Designing a minibinder against an FCP1 homology domain

A tryptophan sits on a short helix of the target, an FCP1 homology domain-containing protein from Betaproteobacteria, with an arginine and a leucine close by and acid-rich loops alongside. The binder is a helical protein of 85 residues.

Target: MTEIPVLFLDFDGVLHPVGEPALDEHCRLIENPGLFIWRPIPEALLTPYPAVRIIVSSNWRRLFDDATLIRLLGRLGNRFVGVVESYGACRSEEILMDVRRRKIIHWLAIDDHPSVVRAQAEEHRFIAWDSARDLNDEVVRRTLRVTLSAFPGTLAT

Starting binder: SAQEEFKRKVREFVARMKDFYRDLAKFPENLSPEMKAEFERIMAEIDRLLAEENVDKAAVLELLRQGMPILDAGSKRNRERQAQQ

Folding the sequences together gives this model.
């Protein structure tokens, strides 16, 4: 359990640029072309690493239930194991509290939140994302691959 | 019933909205008085509609749609506040 590698994944500024959410009569998010336009990038990036699980760190966890978050993750949905359950602290502290609570050994976080940007100076498992860029940034993608490859048993066999 | 299932799902979503709002409201920079008044008006109107025997689903869904941008704006202001610390 604690040996399973975990990616803490933000939605805002990481998976999509813009969109105003609306709900259908089942209280499910109505998809639109602007939402999650960048989702295929992490889908492709994580393909070699089937063991990696996802915990959602996005403020969207504050509004949407697990079923909705799983659906929004698309092909990444089968990796979903939960949400960051600490609230009210800054993003980097919320993630670290969840790491300690879950006793996660191998993790990384992709996030554009200012507290993550600051925290990466002392903790390389925080991978800061410039909100003006997407996951196509070659440096970020290479860093993700190097980090993921270093975790035990993450590569597809 | 379909109506009771809809009301249950809306109440769950509203509870999450109110919880998020409460955290944002801890800092005055996050939500202007106008944003707070509008959000609270929206929540009260949803509660009123849910108390009716036959719920106007379209009206409820529209109010939810109007409330979410307020939380999004508050969250953005909160990120900006935290960036200055």
């Amino acid at each position: 359990m604690t040996e399973i590698p975990v990616l803490f994944l933000d939605f805002d500024g990481v998976l999509h640029p813009v969109g105003e959410p609306a709900l259908d009569e089942h209280c499910r998010l109505i998809e639109n072309p602007g939402l999650f336009i960048w989702r295929p990038i992490p889908e492709a990036l994580l393909t070699p690493y089937p063991a990696v699980r996802i915990i959602v760190s996005s403020n969207w966890r504050r509004l949407f239930d697990d079923a909705t978050l799983i659906r929004l993750l698309g092909r990444l949905g089968n990796r979903f194991v939960g949400v960051v359950e600490s609230y009210g602290a800054c993003r980097s502290e919320e993630i670290l509290m969840d790491v300690r609570r879950r006793k996660i050994i191998h993790w990384l976080a992709i996030d554009d939140h200012p507290s993550v940007v600051r925290a990466q100076a002392e903790e390389h498992r925080f991978i800061a994302w410039d909100s003006a860029r997407d996951l196509n940034d070659e440096v970020v993608r290479r860093t993700l691959r190097v980090t993921l490859s270093a975790f035990p048993g993450t590569l597809a066999t | 019933s379909a109506q009771e299932e809809f009301k249950r799902k809306v109440r769950e979503f509203v509870a999450r909205m109110k919880d998020f709002y409460r955290d944002l409201a801890k800092f005055p920079e996050n939500l202007s008085p106008e944003m707070k008044a509008e959000f609270e008006r929206i929540m009260a109107e949803i509660d009123r509609l849910l108390a009716e025997e036959n719920v106007d689903k379209a009206a409820v869904l529209e109010l939810l749609r109007q409330g979410m941008p307020i939380l999004d704006a508050g969250s953005k202001r909160n990120r900006e506040r935290q960036a200055q610390q």

Every structure here is computed, and each swap's effect is inferred from the modelled interface rather than measured. Swaps are always in the binder, and each round starts from the running best.

Q: Binder L61, in helix 3, rests against target L23, D24 and E25. Would L to F at position 61 hurt the predicted grip?

A: Yes, it is predicted to weaken binding, so leucine stays. The variant has no reliable placement on the target. The ring may be too bulky for this spot.

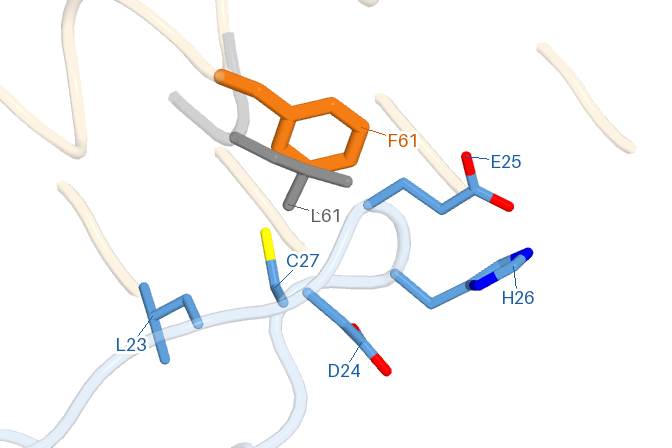
L to F at position 61 near target L23, D24 and E25, with the old side chain gray, the new one orange and target residues blue. The close-ups each come from a single predicted structure, whose polar contacts are dashed; some don't hold up in repeat predictions, and the text doesn't count them.

Q: Binder K9, in helix 1, lies against target H26 and C27. Would binding be better or worse after K to H at position 9?

A: Better, by prediction, and this becomes the running best. H9 touches target H26, and binder K57 gains a salt bridge to target E25. A compact ring may settle beside this loop better than a flexible lysine.

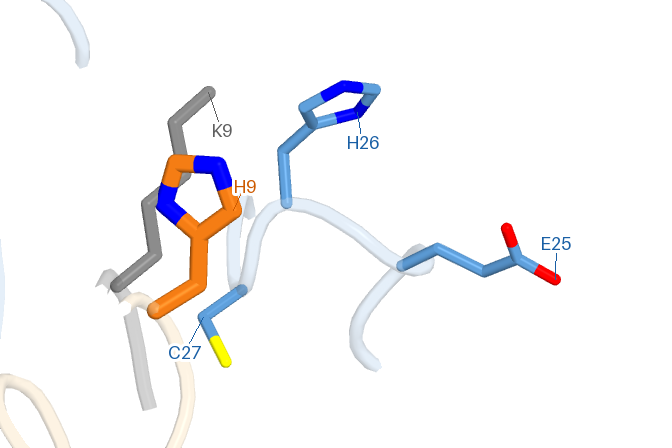
K to H at position 9, with target E25, H26 and C27.

Q: Binder H9 leans on target H26. Does H to Q at position 9 retain, exceed or fall short of the running best's predicted binding?

A: It falls short and is dropped. Q9 still reaches target H26, but binder F6 and K57 lose target E25, and binder L61 loses target L23. Histidine may help by positioning its neighbors.

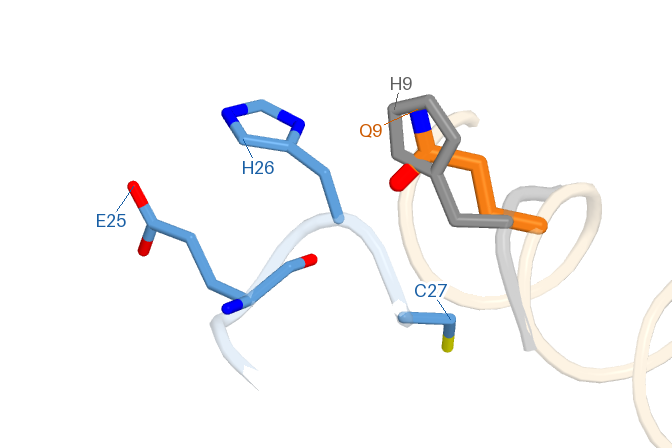
H to Q at position 9, with target E25, H26 and C27.

Q: Binder M68, in helix 3, covers target P21 and L23. Is M to V at position 68 a better or worse candidate to order?

A: Worse; predicted binding drops, so methionine stays. V68 only grazes target P21 and L63, and binder L61 loses target L23. Valine is probably too short for this hydrophobic patch.

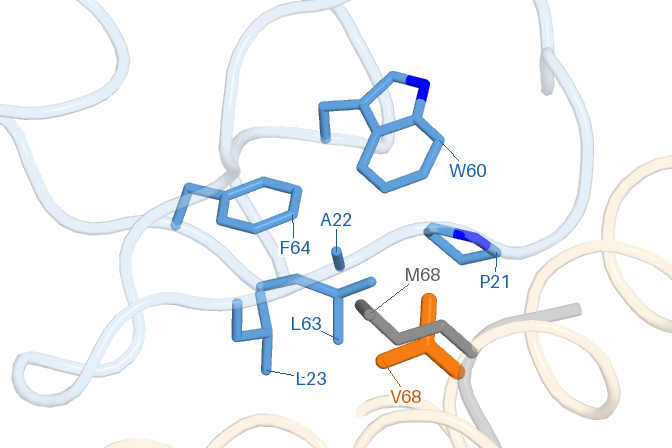
M to V at position 68, with target P21, L23 and L63.

Q: Binder R16, in helix 1, lies along target L63 and hydrogen-bonds to its backbone. Does R to G at position 16 enhance modelled binding?

A: No, it reduces it sharply, and arginine stays. No dependable pose emerges. Glycine removes the side chain that made the bond and may also loosen the helix.

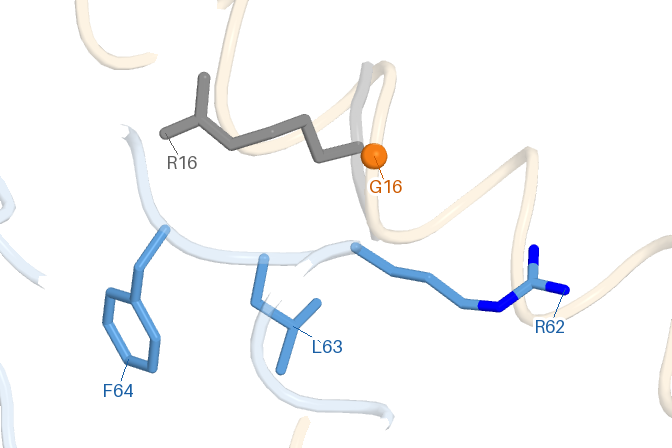
R to G at position 16, with target R62, L63 and F64.

Q: Binder P69, in helix 3, has no lasting contact with the target. Is P to I at position 69 predicted to bind more strongly?

A: No, it appears comparable and is not kept. I69 makes no lasting contact either, which probably explains the tolerance.

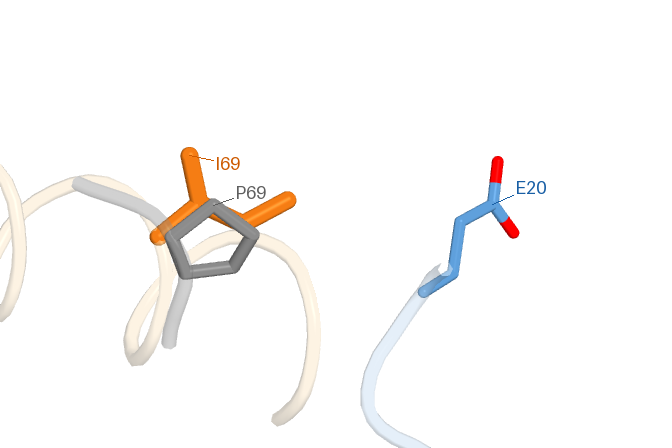
P to I at position 69, with target E20.

Q: Binder R16 holds target L63 through packing and a backbone hydrogen bond. Would R to Y at position 16 hurt the predicted grip?

A: Yes, badly, and the swap is discarded. Again the pose is uncertain. Since a large ring fares as poorly as glycine, arginine's reach and hydrogen-bonding tip probably matter more than bulk.

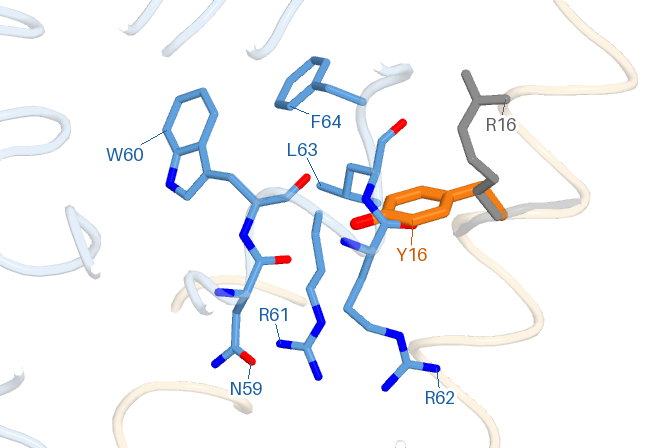
R to Y at position 16 near target R62, L63 and F64, with the variant laid onto the earlier design's pose.

Q: Binder H9 touches target H26, and binder R16 holds target L63. Would binding be better or worse after H to N at position 9 together with R to I at position 16?

A: Far worse, the prediction says, with no trustworthy pose, and neither is kept. Losing arginine could be enough, given the earlier rounds, but the two effects cannot be separated.

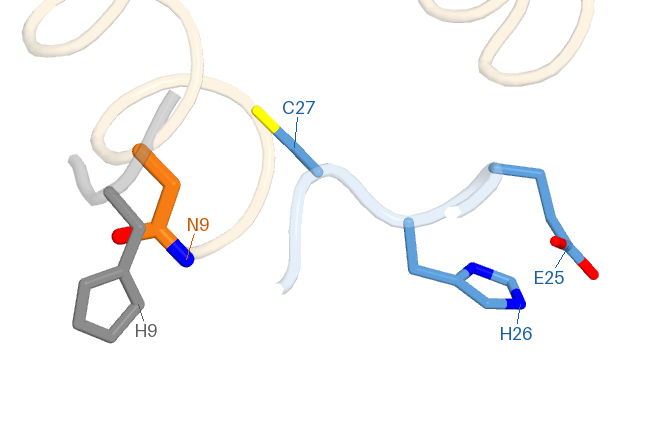
H to N at position 9, with target E25, H26 and C27.

Q: Binder F13, in helix 1, nestles among target L23, C27, L63 and F64, while binder H9 meets target H26. Does H to Y at position 9 with F to L at position 13 retain, exceed or fall short of the predicted binding?

A: It retains it, and the running best stands. Y9 moves to target R28, and L13 keeps only target L63. Binder F6 and V10 pick up target C27, perhaps offsetting lost salt bridges to target E20 and E25.

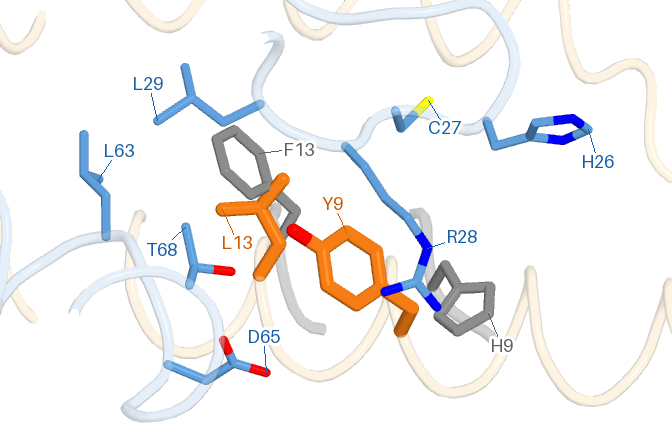
H to Y at position 9 and F to L at position 13, with target H26, C27, R28 and L63.

Q: With binder H9 against target H26, is H to F at position 9 alone a better or worse one to order?

A: Worse; predicted binding drops, and histidine stays. F9 shifts to target C27, which binder F13 loses. Binder F6 and K57 lose target E25, and binder D72 nears the like-charged target E20. A ring alone seems insufficient, so histidine's size and polarity may both count.

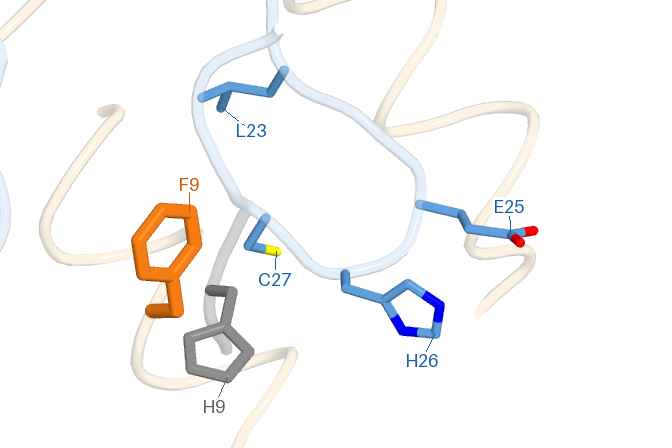
H to F at position 9, with target E25, H26 and C27.

Q: Neither binder N30, in a loop, nor binder A73, in helix 3, touches the target consistently. Does N to E at position 30 with A to Y at position 73 enhance modelled binding?

A: Yes, it enhances it, and both carry forward. The pose shifts, and E30 hydrogen-bonds to target H113, while Y73 has no stable contact at this stage. Binder F27 gains target G88 and A89, and binder D72 bonds to target W60. Binder R16 and F20 lose their packing against target L63, and binder S75 its bond to target N59. Neither swap can take sole credit.

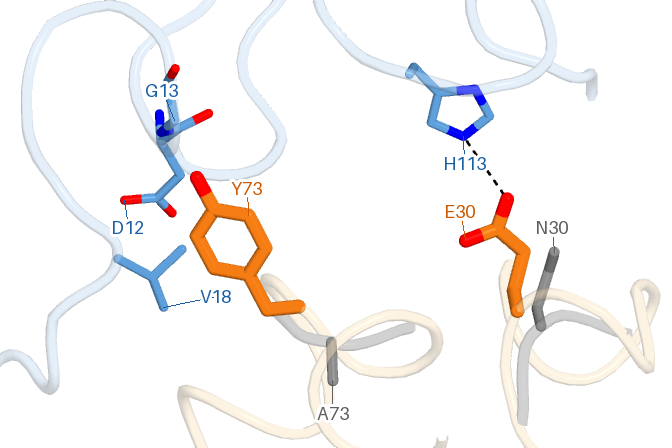
N to E at position 30 and A to Y at position 73, with target D12, V18 and H113 and the old binder laid onto the new pose.

Q: Binder F20, in helix 1, presses against target N59 and R62. Is F to L at position 20 predicted to bind more strongly?

A: Yes, it appears to, and it is kept. L20 holds both and also reaches target L63. Binder E29 gains a salt bridge to target R118, and binder E30 settles against target H113. The smaller side chain may let the surfaces seat more closely.

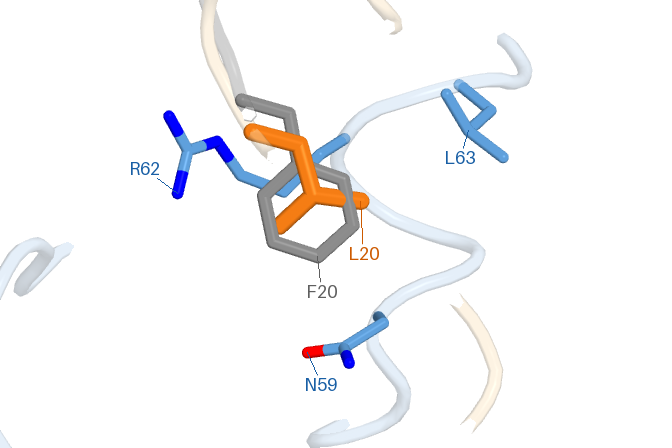
F to L at position 20, with target N59, R62 and L63.

Q: Binder D72, in helix 3, hydrogen-bonds to target W60 and sits against target D12, another acid. Would D to L at position 72 hurt the predicted grip?

A: No, it would improve it, giving a new running best. L72 fits against target N59, W60 and L63, while binder R79 gains a salt bridge to target D112. Removing repulsion and adding hydrophobic contact probably outweigh the lost hydrogen bond.

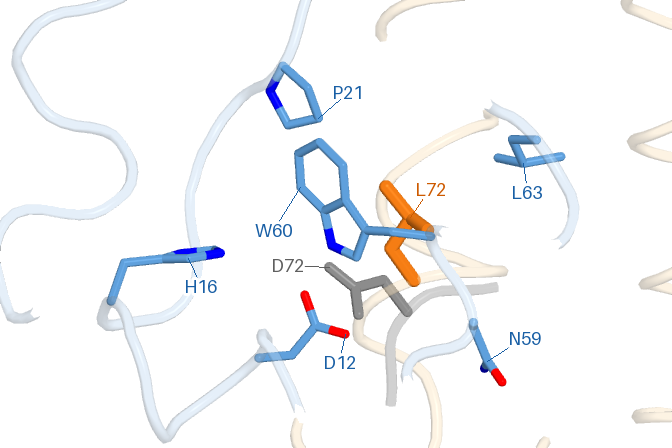
D to L at position 72, with target D12, N59, W60 and L63.

Q: Binder K26, in helix 1, only brushes target G88. Would binding be better or worse after K to F at position 26?

A: Neither, it is expected to be similar, so lysine stays. F26 finds no lasting partner, suggesting a peripheral position. Binder K76 loses its salt bridge to target D112 at no evident cost.

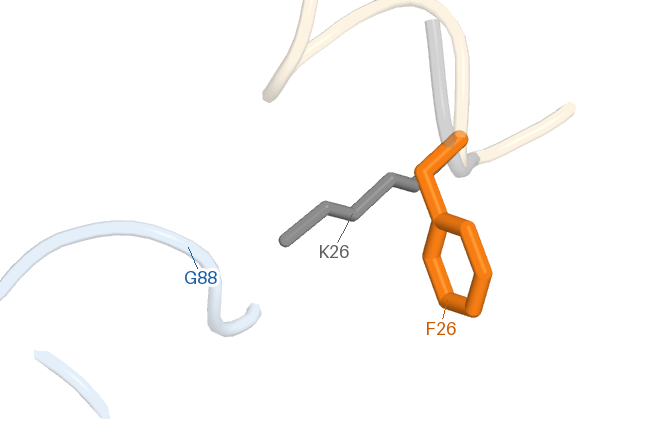
K to F at position 26, with target G88.

Q: Binder L61 lies along target L23, D24 and E25. Does L to I at position 61 retain, exceed or fall short of the predicted binding?

A: It retains it but is not adopted. I61 only skims those residues, and the bridge from binder K76 to target D112 disappears. This spot seems to tolerate looser packing better than it earlier tolerated a ring.

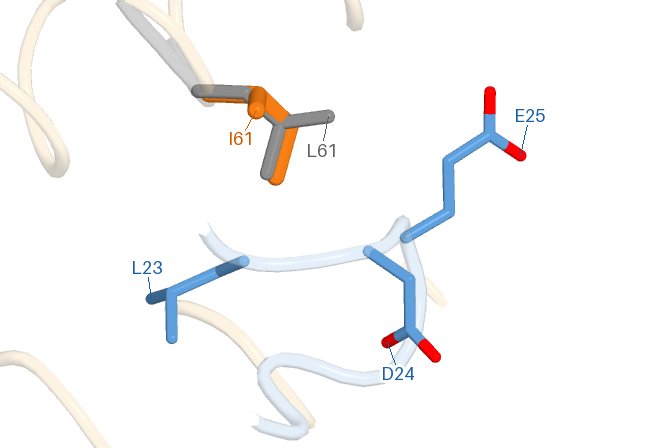
L to I at position 61, with target L23, D24 and E25.

Q: Binder L72 sits against target N59, W60 and L63. Is L to S at position 72 a better or worse choice to order?

A: Worse; predicted binding drops, and leucine stays. S72 hydrogen-bonds to target D12 but gives up leucine's packing, and binder R16 and M17 no longer rest on target L63. Serine is uncharged too, so leucine's hydrophobic bulk probably matters beyond removing aspartate's charge.

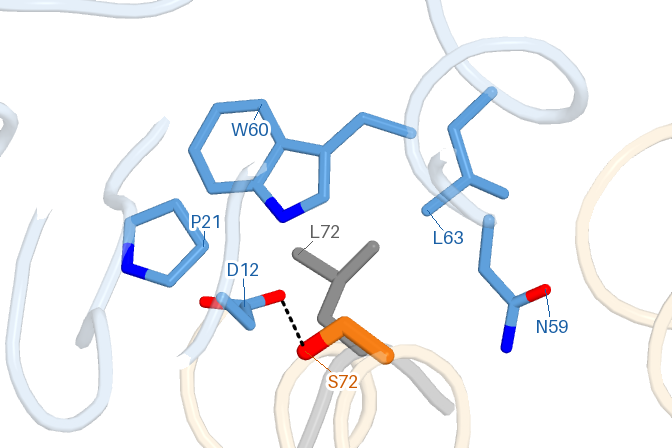
L to S at position 72, with target D12, N59, W60 and L63.

Q: Binder F13 contacts target L23, C27, L63 and F64. Does F to M at position 13 enhance modelled binding?

A: No, it is essentially unaltered, and phenylalanine stays. M13 keeps all but target F64, so a sizeable hydrophobic side chain seems to suffice without a ring.

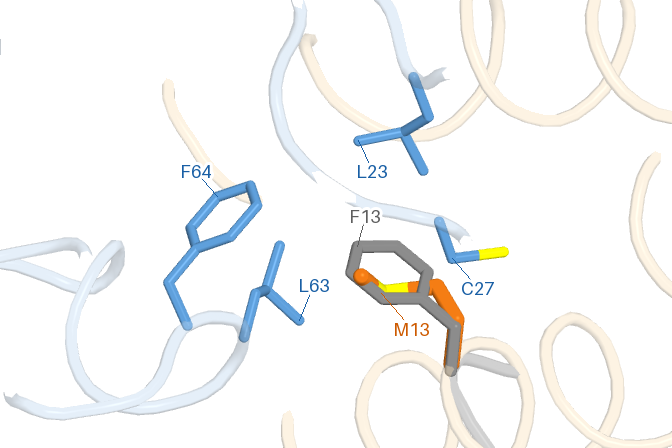
F to M at position 13, with target L23, C27, L63 and F64.

Q: Binder R77, in helix 3, just grazes target V18. Is R to K at position 77 predicted to bind more strongly?

A: No, it appears comparable and is not kept. K77 has the same charge and the same faint contact, though binder K76 again loses its bridge to target D112.

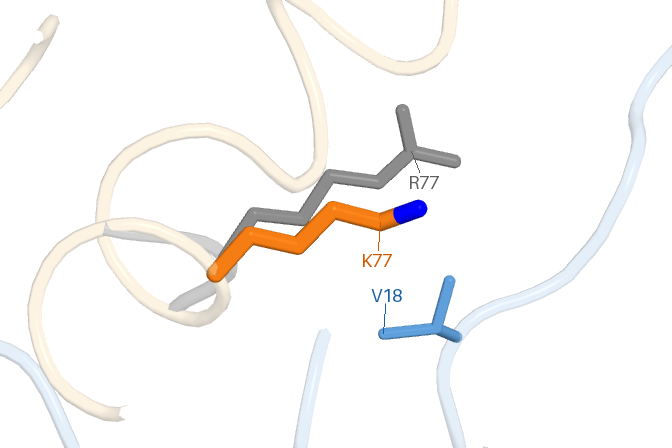
R to K at position 77, with target V18.

The best design overall comes from round 13. It carries H9, L20, E30, L72 and Y73, and is predicted to bind far better than the start, with a confidently modelled interface.

Final binder: SAQEEFKRHVREFVARMKDLYRDLAKFPEELSPEMKAEFERIMAEIDRLLAEENVDKAAVLELLRQGMPILLYGSKRNRERQAQQ

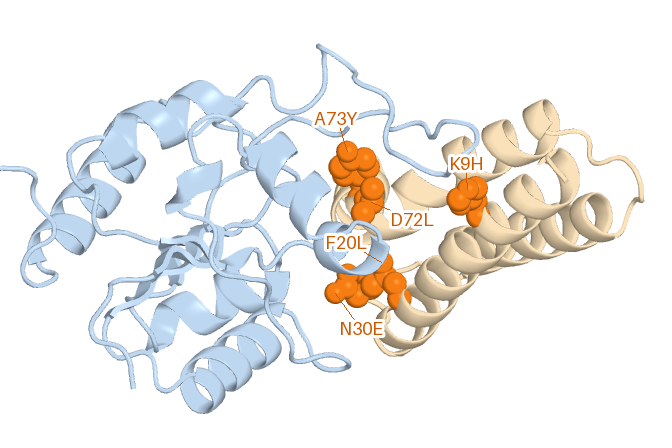
The final complex, with the target pale blue, the binder pale orange and side chains that differ from the start as orange spheres.

The predictions favor a hydrophobic center over target L23, W60 and L63. That means leucine at binder positions 20 and 72, a long side chain like methionine at 68, phenylalanine or methionine at 13, and leucine or isoleucine at 61. They strongly favor binder R16, bonded to the backbone of target L63, and prefer histidine at binder position 9, beside target H26.

Around that center, the final model pairs binder D19 and D23 with target R62, binder E29 with target R118, binder K57 with target E25, and binder R79 with target D112. Binder E30 bonds to target H113, and binder Y73 now lies against target D12, H16, V18 and G19, although these two swaps are only tested together.

The predictions argue against replacing binder R16, and against phenylalanine at binder position 61, valine at 68, glutamine or phenylalanine at 9, and an acid or small polar residue at 72. The swaps tried at binder positions 26, 69 and 77 make little predicted difference.